Nanobody design against an ABM domain-containing protein from Mesorhizobium

The binder covers a patch of the target, a Mesorhizobium ABM domain-containing protein, where a helix, several strands and neighboring loops come together. All structures and effects on binding described here are computed, not measured.

Target sequence: MGYNLIRYGVKDASIADNRALVAKVFEALDQTKPQYVRYLVLELETGEFVHLVGQDKDSSALTGLDAFKAFSADHAERRSGPLSRSAAKIVGNYRMLTDADEVMPA

Starting nanobody: QVQLVESGGGLVQTGDSLRLSCAASGRTFSIYNMGWFRQAPGKERELVAAINRDGSFTYYADFAKGRFTISRDNAKNMLYLRMSSLKPEDTAVYYCAATDLIWLSSAADDYEYWGQGTQVTVSS

Computed backbone of the complex, before any changes:
């Protein structure tokens, strides 16, 4: 699983729109349930948004969603400045998110 | 890491069609989302069209909708822009650009790799 961290500021007038567009992406993910996508979006107190994206085998399962295309179409217009991004690996995790793949003992 | 070379520019008349090509070499072309940008004298560089890595999704600037078509051929490492119904205001240097950002972007700052540009001049 390869991870990418993406961070950007959003103009004050666009924060509600950006949040709503992100929410539509997560609705679509709840419906399609792609196996090899992990995705978390944070809104910081500064008004910045942080996307943590994990993808492995199906690179179009997230970005091919109509909701994701809508999110990305005018993304640059909503930003208050440049976007930053970096490849990342997880070096630790303690109860941040529920793991749905728990295997029950026999 | 990827090198981009545009071709196909030139002098044409209002109403003409023209196809721009962008040849990619170096790293695998298919990992990049691609865009065509243009810059007229005294103006900022602006998006014309963008296309995702597998070609399944495109985005067009308003002035390009209905007149321009972006496409790619990953087997040949080629990006194209077919321009029809050309107008004098389409006169600009046209640039091919590549990004590894996972989503399509209209912001030039999101693109890491650029060609040298090809001049398109549309006379009345």
């Amino acid at each position: 699983m390869g991870y990418n961290l993406i961070r950007y500021g959003v103009k004050d007038a666009s924060i509600a729109d950006n949040r709503a567009l992100v929410a539509k992406v997560f609705e679509a993910l709840d419906q399609t349930k792609p196996q090899y996508v992990r995705y978390l979006v944070l809104e910081l107190e500064t008004g910045e948004f942080v996307h943590l994206v994990g993808q492995d085998k199906d690179s179009s399962a997230l970005t091919g969603l109509d909701a994701f295309k809508a999110f990305s179409a005018d993304h640059a217009e909503r930003r208050s400045g440049p976007l930053s991004r970096s490849a990342a690996k997880i070096v630790g995790n303690y109860r941040m998110l529920t793991d749905a793949d728990e295997v029950m003992p026999a | 890491q990827v090198q981009l070379v545009e071709s196909g520019g030139g002098l044409v008349q209002t109403g003409d069609s023209l196809r721009l090509s962008c040849a990619a070499s170096g790293r695998t072309f298919s990992i990049y989302n691609m865009g065509w940008f243009r810059q007229a004298p005294g103006k900022e560089r602006e998006l014309v069209a963008a296309i995702n890595r597998d070609g399944s999704f495109t985005y067009y600037a308003d002035f390009a909708k209905g007149r321009f078509t972006i496409s790619r051929d990953n087997a040949k490492n080629m990006l194209y822009l077919r321009m029809s119904s050309l107008k004098p205001e389409d006169t600009a240097v046209y640039y091919c650009a590549a990004t590894d950002l996972i989503w399509l972007s209209s912001a030039a700052d999101d693109y890491e790799y650029w060609g040298q540009g090809t001049q398109v001049t549309v006379s009345s």

Residues are numbered sequentially along each chain, not by an antibody scheme, and mutations are always in the binder. At the start, the binder's CDR3 lays L101, I102 and W103 against a largely nonpolar area around target I6, F68 and L83. Binder T99, D100 and D110 meet target R85 and R79, while F57 in CDR2 rests on target K69.

1. Y59D+L101R+W103F is predicted to leave the binder's hold on the target much looser than in the starting design. The mutant has no reliable pose, so its contacts are unknown. Binder L101 originally packs against target I6, L83 and R85, and an arginine there would plausibly be repelled by R85. The smaller ring at 103 and the new charge at the peripheral 59 cannot be judged separately.

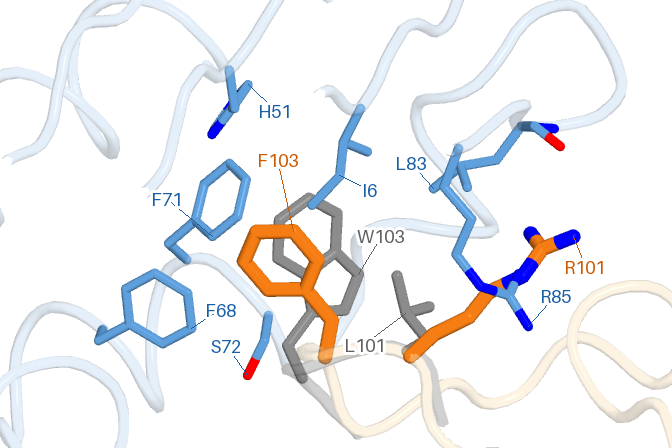
W103F and L101R laid onto the earlier design's pose near target I6, F68, L83 and R85, with old side chains gray, new ones orange and target residues blue. Throughout, dashed lines are the polar contacts of just the one model drawn; a bond that most other predictions lack is treated as absent in the text.

2. With F57Q+L101E+E112Y, predicted affinity falls sharply. Binder E101 forms a salt bridge with target R85 but gives up I6 and L83, and binder T99 loses its hydrogen bond to R85. Binder Q57 and S56 gain hydrogen bonds to target K69, while Y112 only grazes the surface. The new polar contacts apparently cannot repay the lost nonpolar packing.

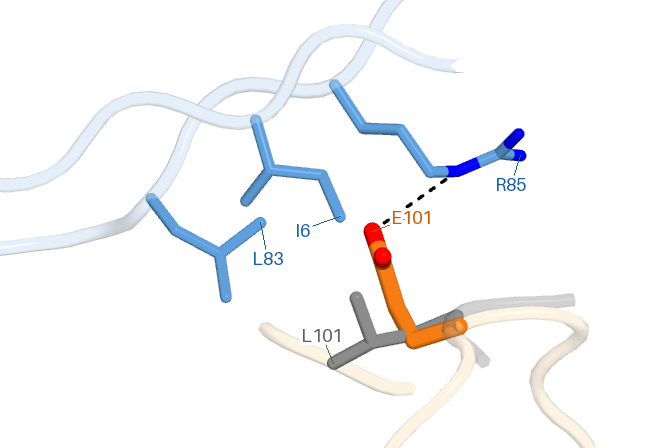
L101E beside target I6, L83 and R85.

3. F57Y+L101Y+D110N is likely very detrimental to binding, relative to the starting design. No dependable pose emerges. D110N removes the charge that pairs with target R79, and L101Y puts a broad ring where leucine sits against target I6 and L83. Either could be costly, as could the hydroxyl added near target K69.

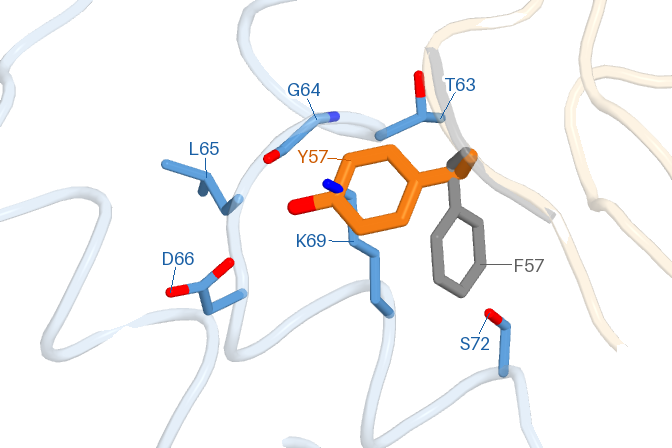
F57Y laid onto the earlier design's pose, near target D66, K69 and S72.

4. Under R53S+Y59L+L101E, the modelled interface becomes much weaker. The binder cannot be placed with confidence. Its R53 and Y59 make little or no contact beforehand, so suspicion falls on again replacing the nonpolar L101 with a charged residue.

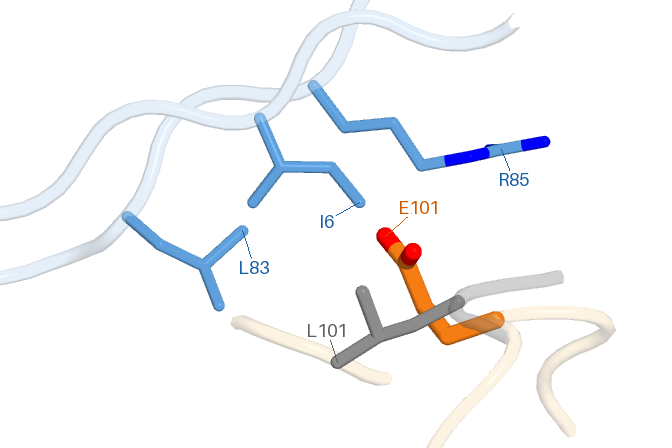
L101E with target I6, L83 and R85.

5. The computed effect of Y59L+D100S+L101Q on binding is strongly unfavorable. The pose is again uncertain. D100S removes the charge that pairs with target R85, and L101Q brings a polar amide to target I6 and L83, so two neighboring attachments are probably weakened together.

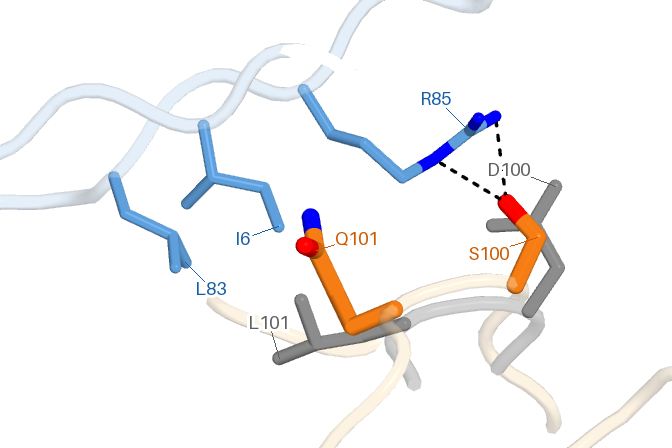
L101Q and D100S near target I6, L83 and R85.

6. F57L+Y59F+L101F leaves the predicted grip far looser than that of the starting design. Binder L57 still touches target K69, F59 stays peripheral, and F101 keeps the partners of leucine. However, binder I102 loses its packing on target I6. The larger ring may displace its neighbor, which would make shape as important as hydrophobicity here.

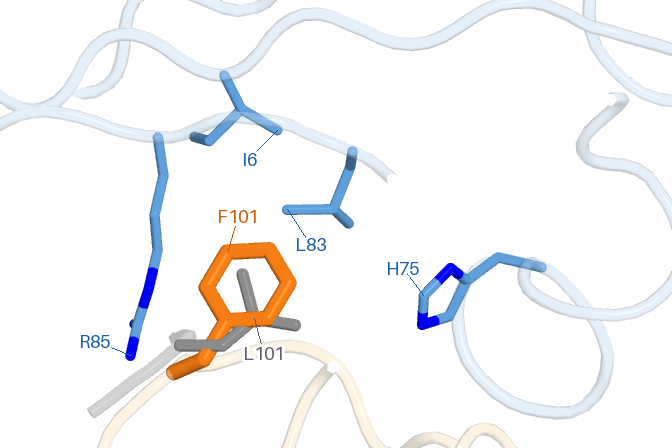
L101F among target I6, H75, L83 and R85.

7. With F57L+Y59F+L101P, affinity will probably decrease greatly. This mutant differs from the previous one only at 101, and it no longer has a credible pose. Proline restricts the backbone and has less reach than leucine, so it may distort the part of CDR3 that meets target I6 and L83.

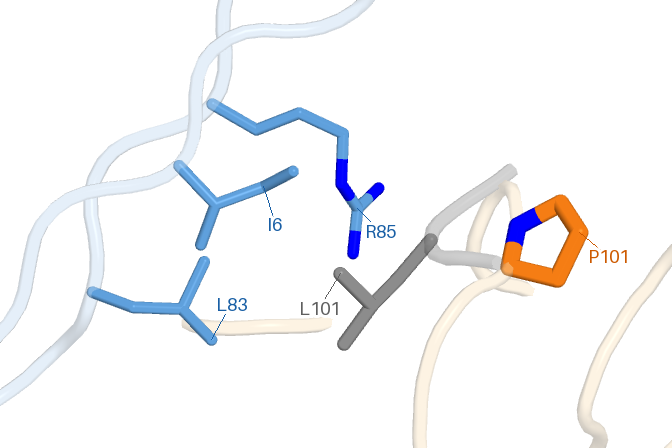
L101P next to target I6, L83 and R85.

8. Y59R+L104W is likely about neutral for binding. Both positions previously only brush the target helix. Now R59 forms a salt bridge with target D74 and a hydrogen bond to the A73 backbone, and W104 packs on target S72 and A73. Binder R27 also comes close to the like-charged target K57, which may offset these gains. The starting design remains the best design so far.

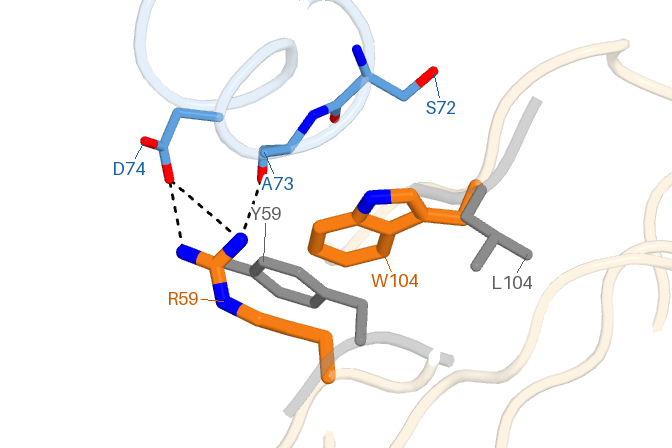
Y59R and L104W by target S72, A73 and D74.

9. Under I31L+R53S+Y59E, the interface is predicted to become stronger. Binder positions 31 (CDR1) and 53 have no persistent contact before or after, and E59 only skims target A73, where tyrosine skims A73 and D74. These contacts do not explain the gain. All three mutations are carried forward in the new best design so far.

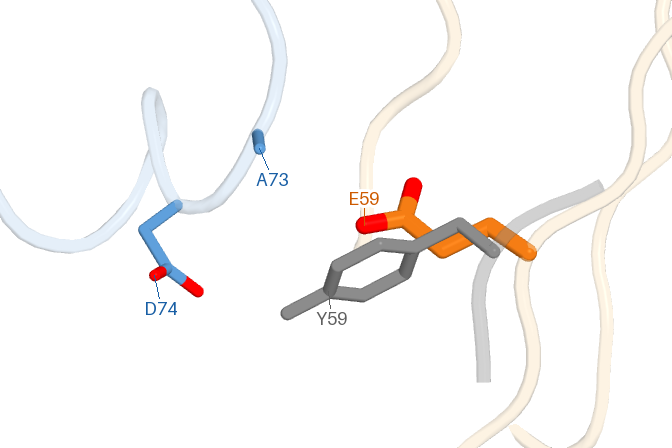
Y59E near target A73 and D74.

10. The modelled effect of T99D+W103H+E112Q is highly unfavorable. No trustworthy pose is found. In the best design so far, binder W103 fills a pocket lined by target I6, Y8, H51, F68, F71, S72, H75 and L83, and histidine is probably too polar for it. The other mutations alter a hydrogen bond (T99) and remove a salt bridge (E112) to target R85, so the cause may be shared.

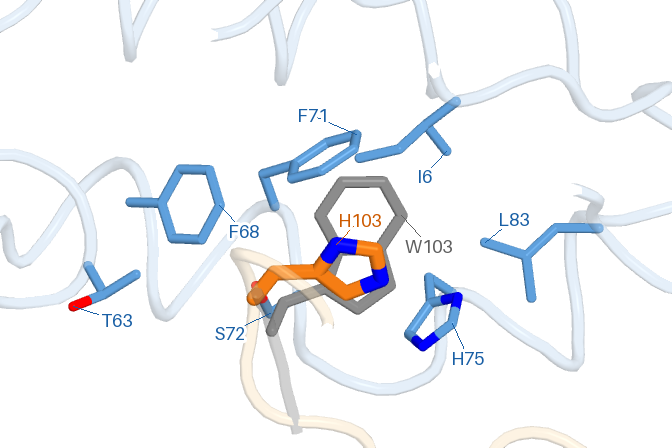
W103H amid target I6, F68, F71, H75 and L83.

11. D54T+D100Y+I102M is expected to loosen the binder's hold considerably, versus the best design so far. The mutant's placement is unresolved. D100Y removes an acid from target R85, and I102M swaps a branched side chain on target I6 and V53 for a longer, more flexible one. Binder D54 only grazes target S60 beforehand, making it the less obvious cause.

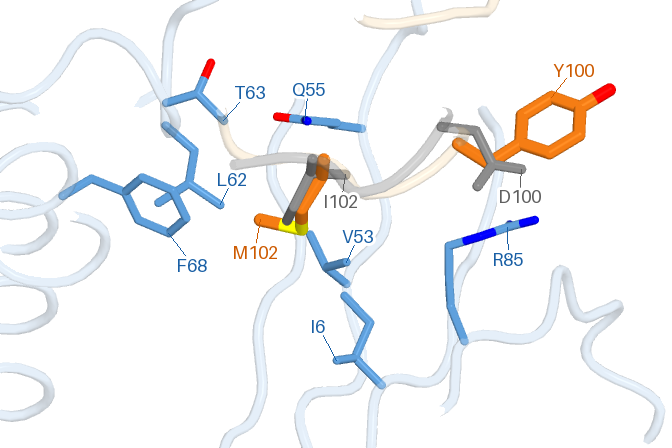
I102M and D100Y with target I6, V53, F68 and R85.

12. With S53R+D54E+S56D, affinity will probably increase. These CDR2 positions go from little or no contact to a polar network. The restored R53 hydrogen-bonds to the backbone of target K57 and S59, the longer E54 hydrogen-bonds to target S60 and T63, and D56 forms a salt bridge with target K69. Binder L31, F57 and E59 gain contacts too. Arginine at 53 has no stable partner in the starting design, so its role seems to depend on its surroundings. This mutant becomes the best design so far.

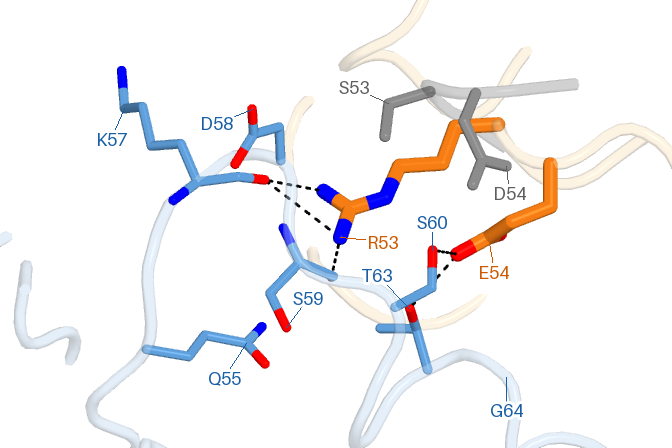
S53R and D54E beside target K57, S59, S60 and T63.

13. T99N+L101D+S106T is likely to harm binding severely. Binder D101 pairs with target R85 but leaves I6 and L83, as glutamate does in mutant 2. N99 loses the hydrogen bond to R85, and T106 stays marginal. Hydrogen bonds from binder E54 and E59 also disappear, suggesting that the disturbance spreads to CDR2.

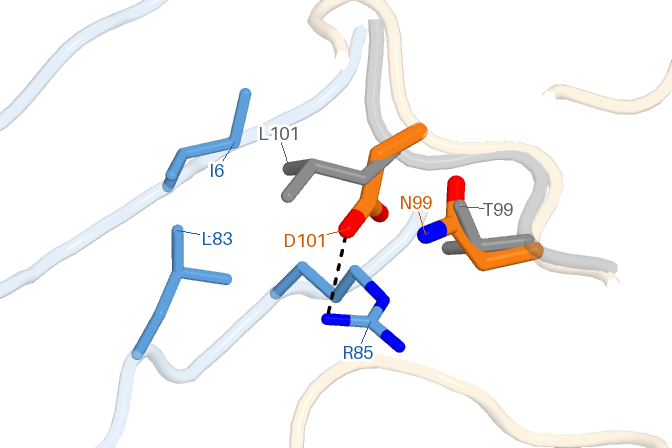
L101D and T99N near target I6, L83 and R85.

14. Under E59Y+W103F, the modelled interface becomes neither clearly stronger nor weaker. Binder Y59 packs on target A73 and hydrogen-bonds to D74, ending a close approach between two acids. F103 keeps most of the pocket but loses target S72 and the hydrogen bond from tryptophan to H75. Binder I102 gains target T63, while D110 slips off target L83. Gains and losses may cancel, and neither mutation is kept.

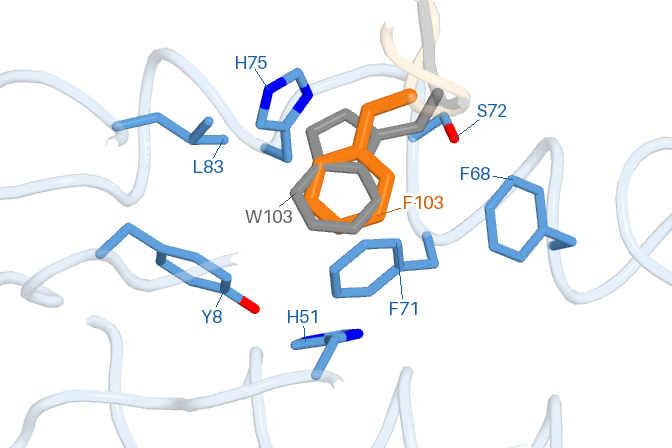
W103F among target Y8, H51, F68, F71, S72 and H75.

15. The predicted effect of E59L+W103F on binding is favorable. Binder F103 makes the same contacts as in mutant 14, and L59 packs on target A73 with no acid facing D74. The two mutants differ only at 59, so leucine is favored over tyrosine in this setting, perhaps because it fits more easily against the helix. Whether F103 itself helps is unresolved. Both mutations enter the best design so far.

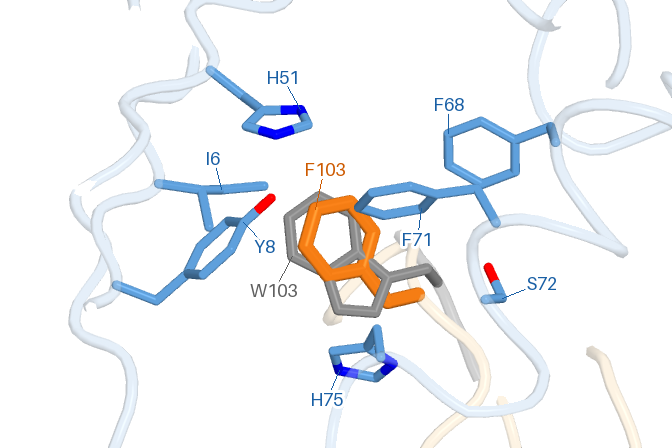
W103F with target I6, Y8, H51, F68, F71 and H75.

16. I102V+L104S+A107M leaves the computed hold much looser than in the best design so far. Binder I102 packs on target I6, V53, T63 and F68, but valine, one carbon shorter, keeps only F68. S104 preserves the hydrogen bond from its backbone to target H75, and M107 adds packing on target A76. Underfilling at 102 is the likeliest explanation.

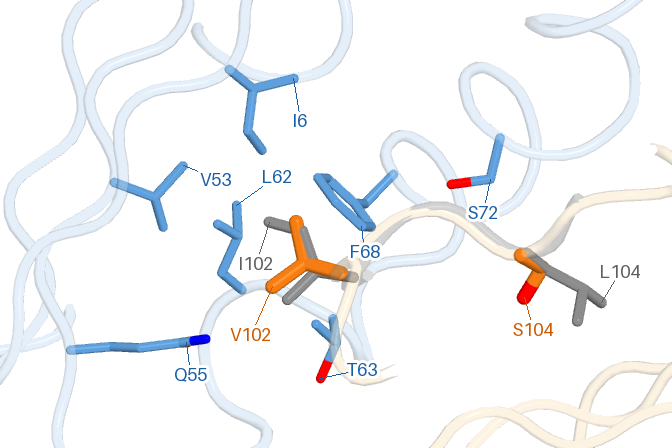
I102V and L104S near target I6, V53, F68 and S72.

17. With D56G+F57V+F103W, affinity is expected to drop steeply. Binder G56 loses the salt bridge to target K69, and V57 moves from target K69 and A73 to S60, T63 and G64. Binder L31 loses its packing, and E54 approaches the like-charged target D58. W103 fills the pocket as it does in earlier designs, so the rearranged CDR2 is the more plausible cause.

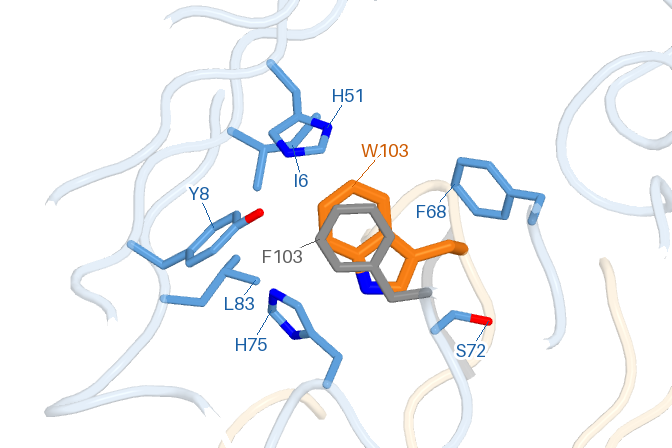
F103W among target I6, Y8, H51, F68, S72 and H75.

18. D100S+L101G+L104G is likely very damaging to binding. Binder S100 and G101 keep only a faint touch on target R85, losing the salt bridge and the packing on I6 and L83, and binder F103 loses target Y8. G104 retains its backbone hydrogen bond to target H75, although the added glycines may make CDR3 floppier.

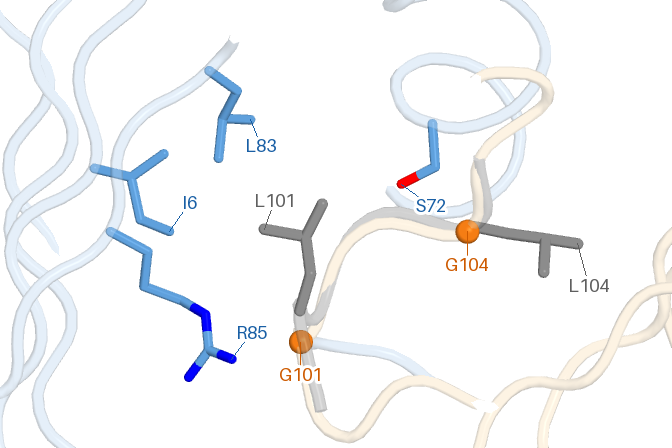
L101G and L104G with target I6, S72, L83 and R85.

19. Under R53K+D100Q+L101Y, the predicted interface becomes weaker. Binder K53 keeps the hydrogen bond to the target S59 backbone but not those to K57 and T63, and Q100 loses target R85. Y101 retains the partners of leucine and adds a hydrogen bond to target H75, yet binder F103 loses target I6 and Y8, and I102 loses T63. As in mutant 6, a ring at 101 may crowd its neighbors.

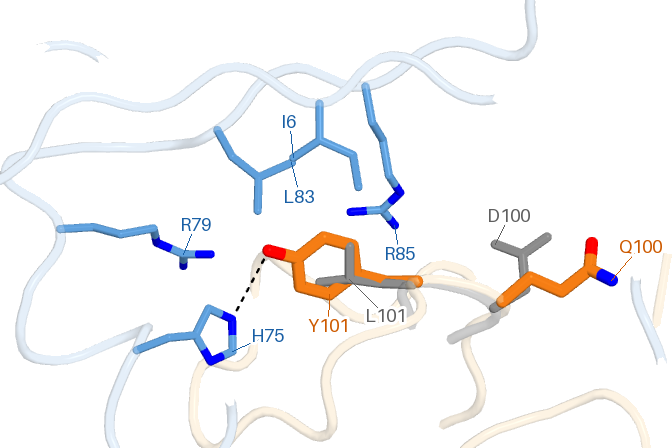
L101Y and D100Q by target I6, H75, R79, L83 and R85.

The best design overall is mutant 15, which differs from the start by I31L+D54E+S56D+Y59L+W103F. Its interface is modelled with confidence, and it is predicted to bind far better than the starting design.

Final nanobody: QVQLVESGGGLVQTGDSLRLSCAASGRTFSLYNMGWFRQAPGKERELVAAINREGDFTLYADFAKGRFTISRDNAKNMLYLRMSSLKPEDTAVYYCAATDLIFLSSAADDYEYWGQGTQVTVSS

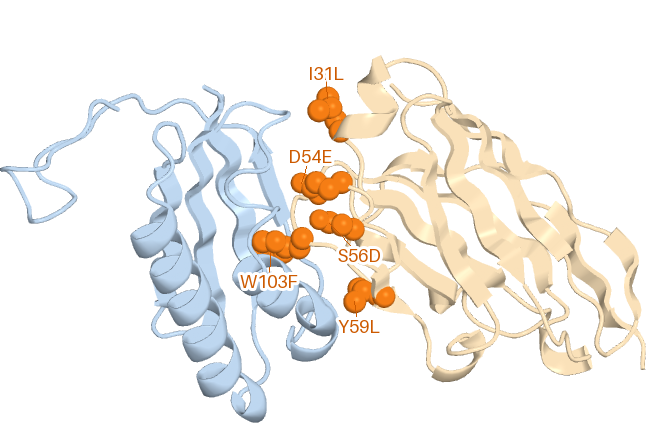
The final complex, with the target pale blue, the binder pale orange and side chains that differ from the start as orange spheres.

The predictions favor a closely fitted nonpolar core in CDR3: leucine at 101 against target I6 and L83, isoleucine at 102 against target I6, V53 and F68, and phenylalanine or tryptophan at 103 in the aromatic pocket. Around it, they favor T99 and acids at 100, 110 and 112 facing target R85 and R79. In CDR2, they favor R53 and E54 hydrogen-bonding to the target loop from K57 to T63, D56 and F57 at target K69, and leucine at 59 on target A73.

They disfavor charged, polar or aromatic residues, glycine and proline at 101, a shorter side chain at 102, histidine at 103, and loss of the acid at 100. Because every mutant combines mutations, these are mostly inferences from patterns. The recurring one is that new contacts do not make up for disturbed packing in the core.